The target is the monooxygenase YcnE from Bacillaceae. The site on it consists of a helix, the loop that follows and neighbouring strands, and a 92-residue minibinder meets it with its fourth and fifth helices.

Target sequence: MLVLHAFFKVDPNQREEYLGHARQVMEGSKAEEGCNSYHLYEDTLVPNAFVMVEEWKDAAALEYHFGTAHYKAFKEATVGMVVEPPQLVKYEVARKI

Starting binder: SNKLKPYQDEIDKLEKAIKKSKHRKTGEEILEIIKEYLKTGDADLVAEMLEKLAEKKEDPKAILAIRMVKSALENFGDPEYAMLLLGHFLKQ

Co-folded model of the target and the binder:
Amino acid sequence: MLVLHAFFKVDPNQREEYLGHARQVMEGSKAEEGCNSYHLYEDTLVPNAFVMVEEWKDAAALEYHFGTAHYKAFKEATVGMVVEPPQLVKYEVARKI
Amino acid sequence: SNKLKPYQDEIDKLEKAIKKSKHRKTGEEILEIIKEYLKTGDADLVAEMLEKLAEKKEDPKAILAIRMVKSALENFGDPEYAMLLLGHFLKQ
Repeated sequence: MLVLHAFFKVDPNQREEYLGHARQVMEGSKAEEGCNSYHLYEDTLVPNAFVMVEEWKDAAALEYHFGTAHYKAFKEATVGMVVEPPQLVKYEVARKI
Repeated sequence: SNKLKPYQDEIDKLEKAIKKSKHRKTGEEILEIIKEYLKTGDADLVAEMLEKLAEKKEDPKAILAIRMVKSALENFGDPEYAMLLLGHFLKQ
């Protein structure tokens, strides 16, 4: 099982457009067989600082996700909306307790 | 090389955009480092190259673009995303 935290800081003037694209990629991702969960959260102390919290069944599920049209469309649509280098942290989870 | 072939259409598009951009020199430098990643798969090496490149720049837009490309390769392992980020910078 893999857990991903993807961090994005978004231009305040493009916040609503970013959220629109984020909802689309979440909808597509939740429909993937290998997706256990997919949520977008905002830091309550830092406006427009977002994290996508994702859980994937295995490495094959994640590899499939990175090849999907909805994932590629999201990256293309939002490339100009981020104001700091985005970060990705991956956790390999032995088990849920 | 054969490692570049799957990305050659994107590389060709970026090379044309570089020639038209006011960021030509920095754009060329970033693209060469992306090509090095495509050839070697060595994210640590190219992240170091990109950070050294950023340290030599004075333009905040160039510094940010270099560090965005660094993150795409180092953290995401995603050369297509790195190429999208470069393309966006070239239009600035």

Binder helix 4 follows the target's loop and strand from Val82 to Leu88, while helix 5 lies against the target's helix from Lys75 to Gly80. Every structure and outcome we discuss is computed, and none has been tested at the bench. Each mutant carries one swap in the parent sequence, meaning the best binder so far.

## Leu64Phe

We begin on helix 4, where Leu64 rests against target Val83, Glu84 and Pro85. Introduced into this binder, Leu64Phe is a predicted setback for binding. The ring loses Pro85, and binder Met68 leaves target Val83 and Glu84 for Pro86. The extra bulk probably disturbs the fit along the loop.

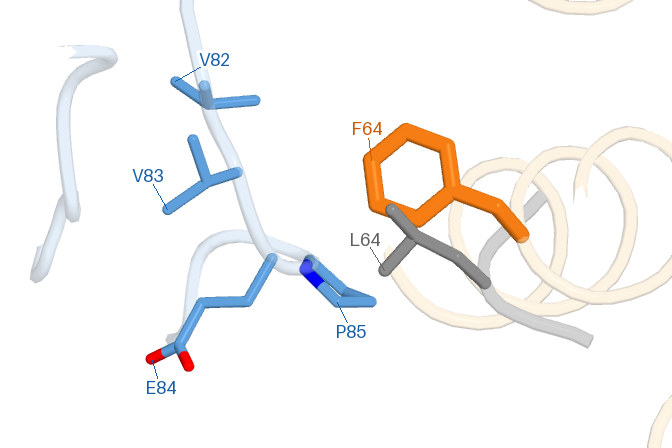
Leu64Phe, with the old side chain in gray, the new one in orange and target Val82 to Pro85 in blue. The close-ups each come from a single predicted structure, whose polar contacts are dashed; the text follows the consensus of the predictions, so the two can differ.

## Phe76Tyr

Binder Phe76 lies against target Pro86, Gln87 and Leu88. Modelled affinity after Phe76Tyr stands below that of the parent sequence. Tyrosine keeps only Leu88, which suggests that the added hydroxyl stops the ring from settling in the same place.

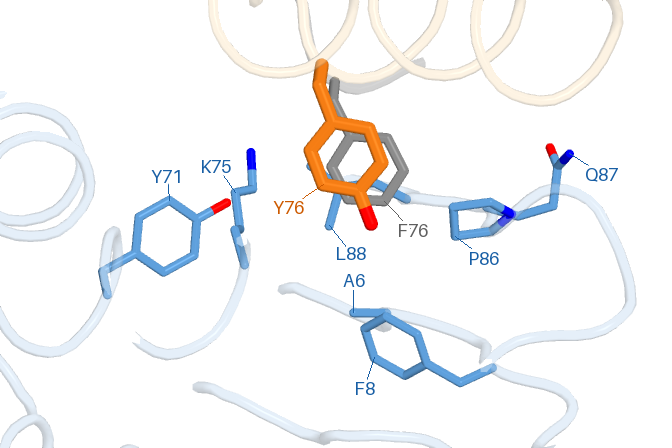
Phe76Tyr among target residues including Phe8, Tyr71 and Pro86 to Leu88.

## Leu84Phe

On helix 5, Leu84 touches target Lys75 and Glu76. We expect Leu84Phe to weaken the complex greatly. The ring trades Lys75 for Val79, and binder Ser71 loses its hydrogen bond to the backbone of target Pro86. A larger side chain here may shift the binder enough to disturb the other helix.

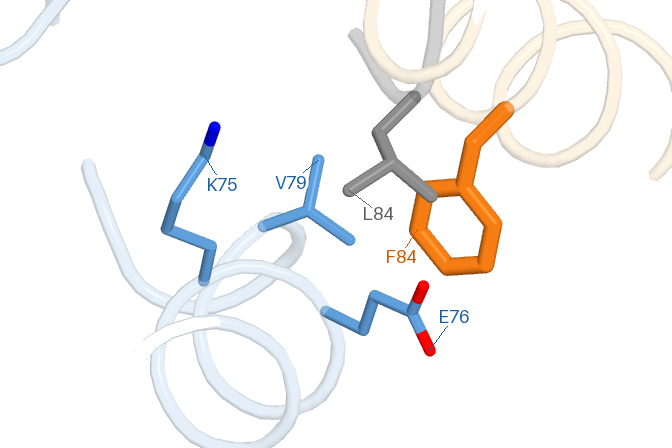
Leu84Phe beside target Lys75, Glu76 and Val79.

## His88Phe

One turn along, binder His88 covers target Val79 and Gly80. The computed consequence of His88Phe is weakened binding. Phenylalanine touches the same pair, and the only loss is between binder Met68 and target Val83, so the contacts offer little explanation.

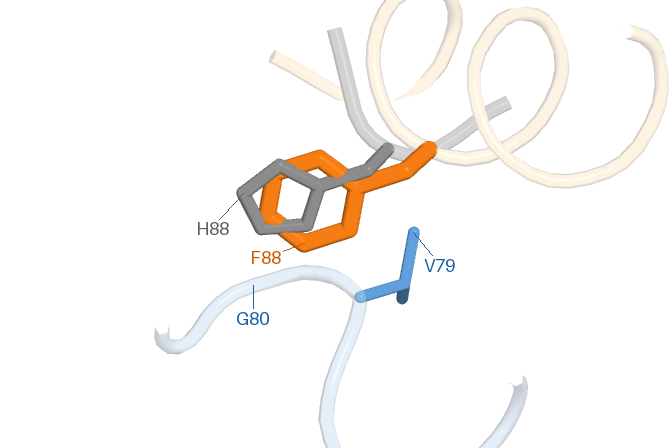
His88Phe with target Val79 and Gly80.

## Glu80Arg

Glu80, on binder helix 5, only grazes target Lys72. With Glu80Arg, the binder's predicted hold loosens. Arginine finds no lasting partner, and binder Leu64 and Met68 lose some of their loop contacts. A positive charge near that lysine may be unfavourable.

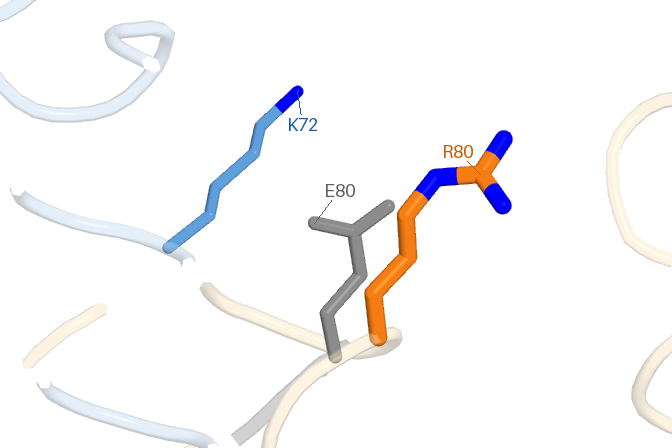
Glu80Arg with target Lys72.

## Tyr81Glu

Next door, binder Tyr81 spans target Lys75 and Pro86. The calculation marks Tyr81Glu as strongly affinity-reducing. No reliable bound arrangement emerges, so we cannot read new contacts. Presumably a smaller, charged side chain cannot replace a ring that bridges the target's helix and loop.

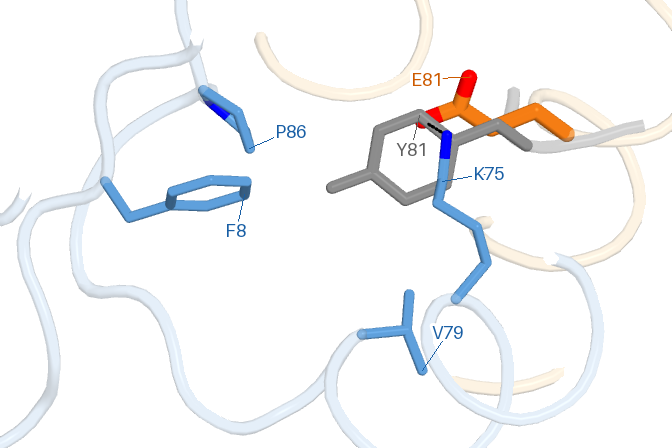
Tyr81Glu with target Phe8, Lys75, Val79 and Pro86.

## Asn75Ile

Back on helix 4, Asn75 forms a hydrogen bond with target Gln87. In this binder, Asn75Ile is a major setback for predicted binding. Isoleucine reaches target Leu88, but its side chain cannot form hydrogen bonds, and binder Leu64 and Met68 give up several loop contacts. A polar group here likely helps align the helix with the strand.

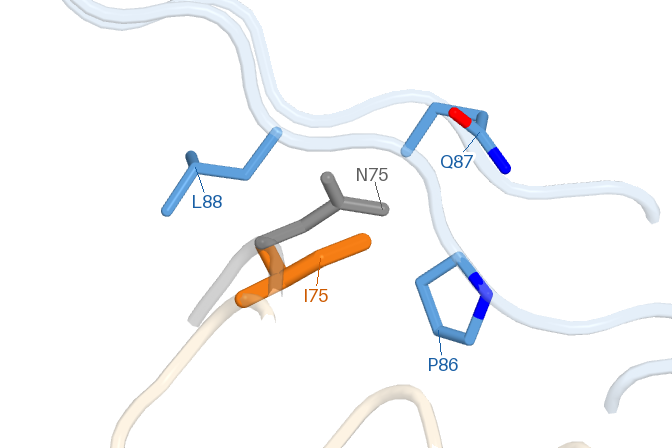
Asn75Ile alongside target Pro86, Gln87 and Leu88.

## Phe76His

We return to binder Phe76 and its contacts with target Pro86 to Leu88. Computed affinity after Phe76His falls far below that of the parent sequence. Histidine retains only Leu88, and the bond from binder Asn75 to target Gln87 disappears. The smaller, more polar ring seems a poor match for this largely nonpolar patch.

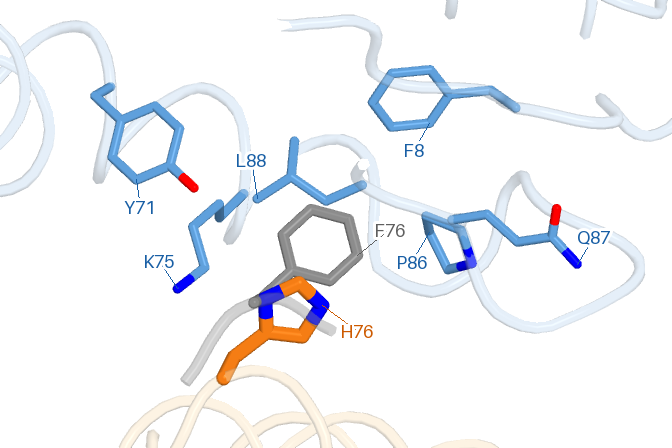
Phe76His among target residues including Phe8, Lys75 and Pro86 to Leu88.

## Asp78Tyr

In the loop between the two binder helices, Asp78 makes a salt bridge with target Lys75. Asp78Tyr is expected to weaken the complex severely. Tyrosine still leans on the lysine but cannot pair with its charge, and binder Ser71 loses its bond to target Pro86. Lost charge and added bulk may both contribute.

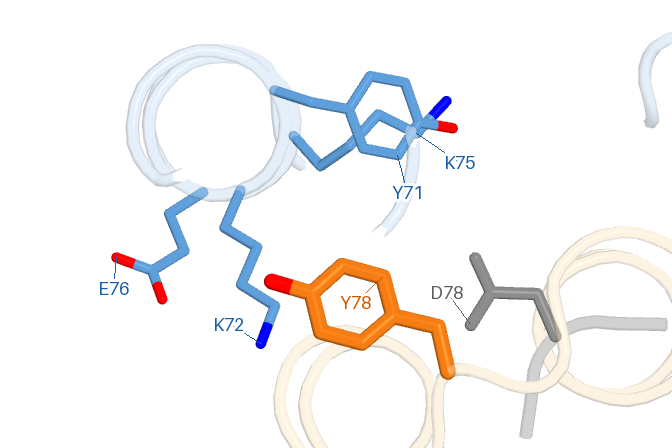
Asp78Tyr with target Tyr71, Lys72, Lys75 and Glu76.

## Leu84Asn

This mutant revisits binder Leu84, which sits against target Lys75 and Glu76. The predicted result of Leu84Asn is weaker binding. Asparagine merely brushes target Glu76 and Val79. Taken with the phenylalanine mutant, this suggests a need for a nonpolar side chain of moderate size.

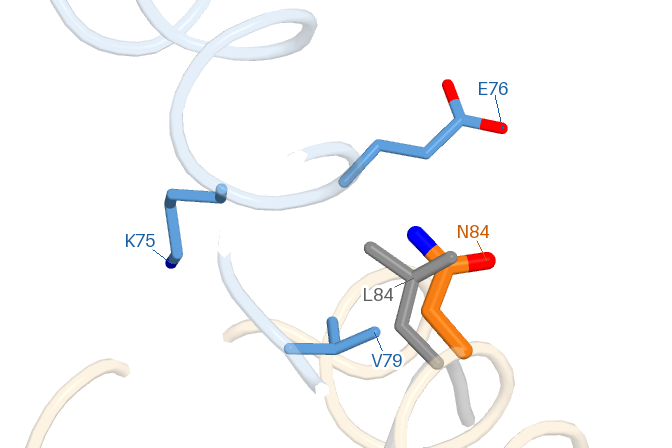
Leu84Asn near target Lys75, Glu76 and Val79.

## Ser71Leu

Ser71, on binder helix 4, bonds to the backbone of target Pro86. With Ser71Leu, the modelled hold is essentially unchanged, and the swap is not kept. Leucine nestles against target Pro86 and Leu88, while the hydrogen bonds from binder positions 71 and 75 both vanish. New packing may roughly repay that loss.

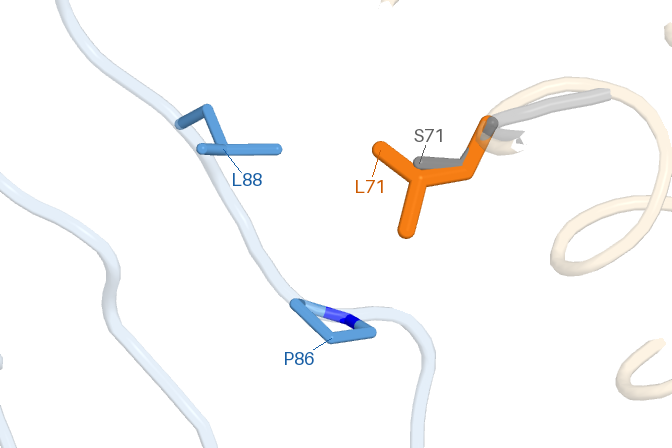
Ser71Leu with target Pro86 and Leu88, the old binder overlaid on the new pose.

## Arg67Ala

Arg67, also on helix 4, just skims target Pro85. Arg67Ala is predicted to be affinity-neutral, so arginine stays. Alanine makes the same faint contact, implying that the long, charged side chain adds little.

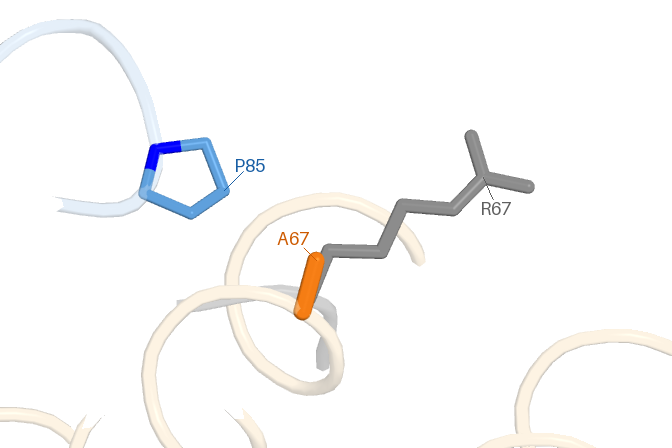
Arg67Ala with target Pro85.

## Arg67Tyr

Now a ring replaces the same arginine at the edge of target Pro85. Introduced here, Arg67Tyr is a neutral change for computed binding and is not carried forward. Tyrosine also hardly reaches the proline, so this position appears peripheral.

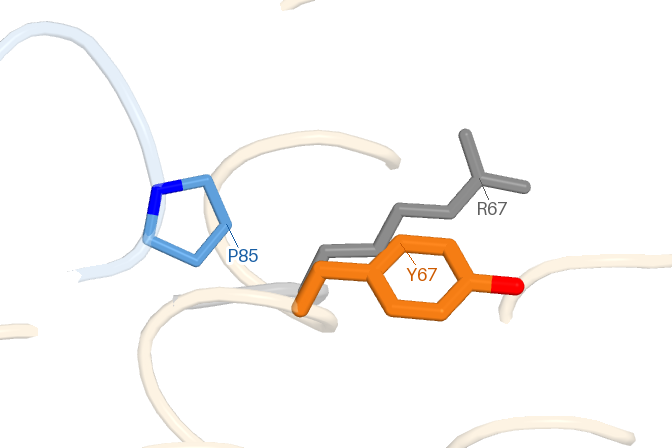
Arg67Tyr with target Pro85.

## Phe76Val

Binder Phe76, over target Pro86 to Leu88, next becomes a small, branched residue. Predicted affinity after Phe76Val stands below that of the parent sequence. Valine touches only Leu88, and binder Asn75 loses its bond to target Gln87. Nonpolar character without the ring's reach is apparently insufficient.

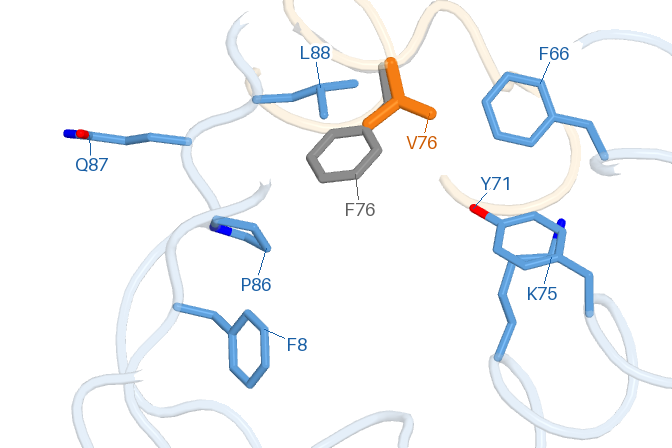
Phe76Val among target residues including Phe8, Phe66 and Pro86 to Leu88.

## Asn75Asp

Binder Asn75, the partner of target Gln87, now takes on a charge with little change in shape. Asn75Asp is expected to strengthen the complex, and this mutant becomes the parent sequence.

Aspartate lies against target Leu88 and forms a hydrogen bond with its backbone. Binder Ser71 adds packing with target Pro86, and binder Phe76 reaches target Phe8, although the salt bridge from binder Asp78 is lost. A carboxylate is a good acceptor for a backbone NH, which plausibly seats helix 4 more snugly against the strand.

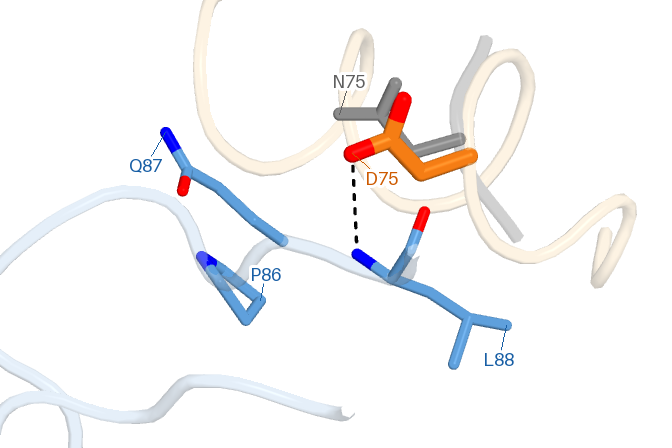
Asn75Asp alongside target Pro86, Gln87 and Leu88.

## Phe76Leu

In the new parent sequence, Phe76 contacts target Phe8, Lys75 and Pro86 to Leu88. The modelled consequence of Phe76Leu is weakened binding. Leucine leaves all of these for target Phe66, and binder Ser71 loses its backbone bond. The flat ring probably matters for holding the binder in position.

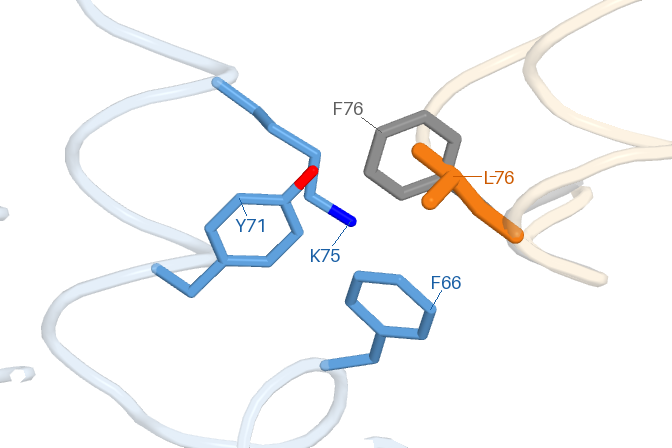
Phe76Leu with target Phe66, Tyr71 and Lys75, the old binder overlaid on the new pose.

## Leu85Phe

Leu85, on binder helix 5, touches target Val79. With Leu85Phe, the predicted hold tightens, and the swap joins Asn75Asp in the parent sequence.

Phenylalanine keeps Val79 and extends to target Pro86, likely filling nonpolar space between the target's helix and loop. Binder Asp78 regains its salt bridge with target Lys75. Meanwhile, binder Glu80 loses one with target Lys72, and binder Leu64 parts from target Glu84.

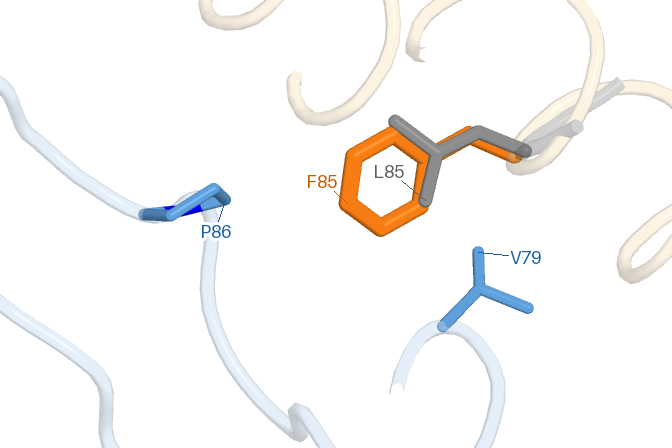
Leu85Phe with target Val79 and Pro86.

## Leu64Asn

Binder Leu64 now rests only on target Pro85. The calculation marks Leu64Asn as affinity-neutral, so leucine stays. Asparagine instead forms a hydrogen bond with the backbone of target Val83, apparently an even exchange for the lost packing.

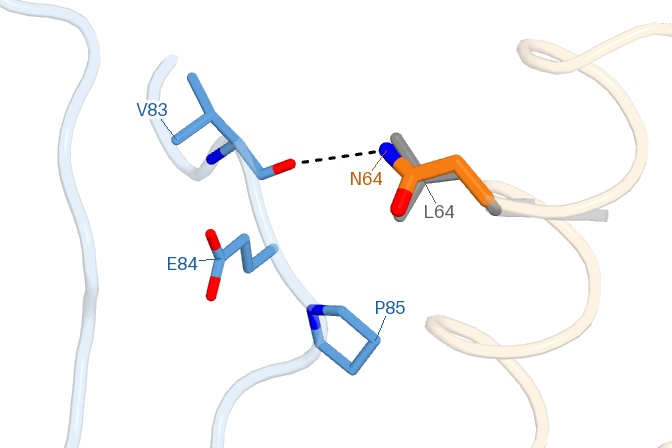
Leu64Asn beside target Val83, Glu84 and Pro85.

## What the target wants

The best design carries Asn75Asp and Leu85Phe. It is predicted to bind far better than the starting binder, with a confidently modelled interface.

Final binder: SNKLKPYQDEIDKLEKAIKKSKHRKTGEEILEIIKEYLKTGDADLVAEMLEKLAEKKEDPKAILAIRMVKSALEDFGDPEYAMLFLGHFLKQ

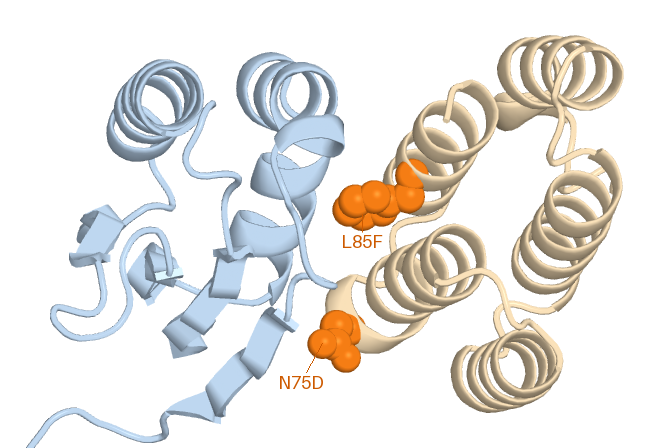
The final complex, with the target in pale blue, the binder in pale orange and binder Asp75 and Phe85 as orange spheres.

The predictions favor aromatic rings gathered around target Pro86. Binder Phe76 also covers the target's strands and outperforms tyrosine, histidine, valine and leucine. Binder Tyr81 and Phe85 link that proline to target Lys75 and Val79, respectively. Beside these rings, the predictions favor a short hydrogen-bond acceptor at binder position 75, with aspartate on the target's Leu88 backbone the best of those tried.

Around this core, they favor keeping the binder's Asp78 opposite target Lys75, a medium-sized leucine at 84 and histidine at 88. Binder Met68 lines the target's loop, though no swap tests it. Binder position 67 is tolerant, and positions 64 and 71 can trade between packing and a hydrogen bond.

In the binder, the predictions argue against phenylalanine at 64, 84 or 88, tyrosine at 78, arginine at 80, isoleucine at 75, and small polar or charged replacements at 81 and 84. Of the rings added here, only the one that spans target Val79 and Pro86 improves predicted binding.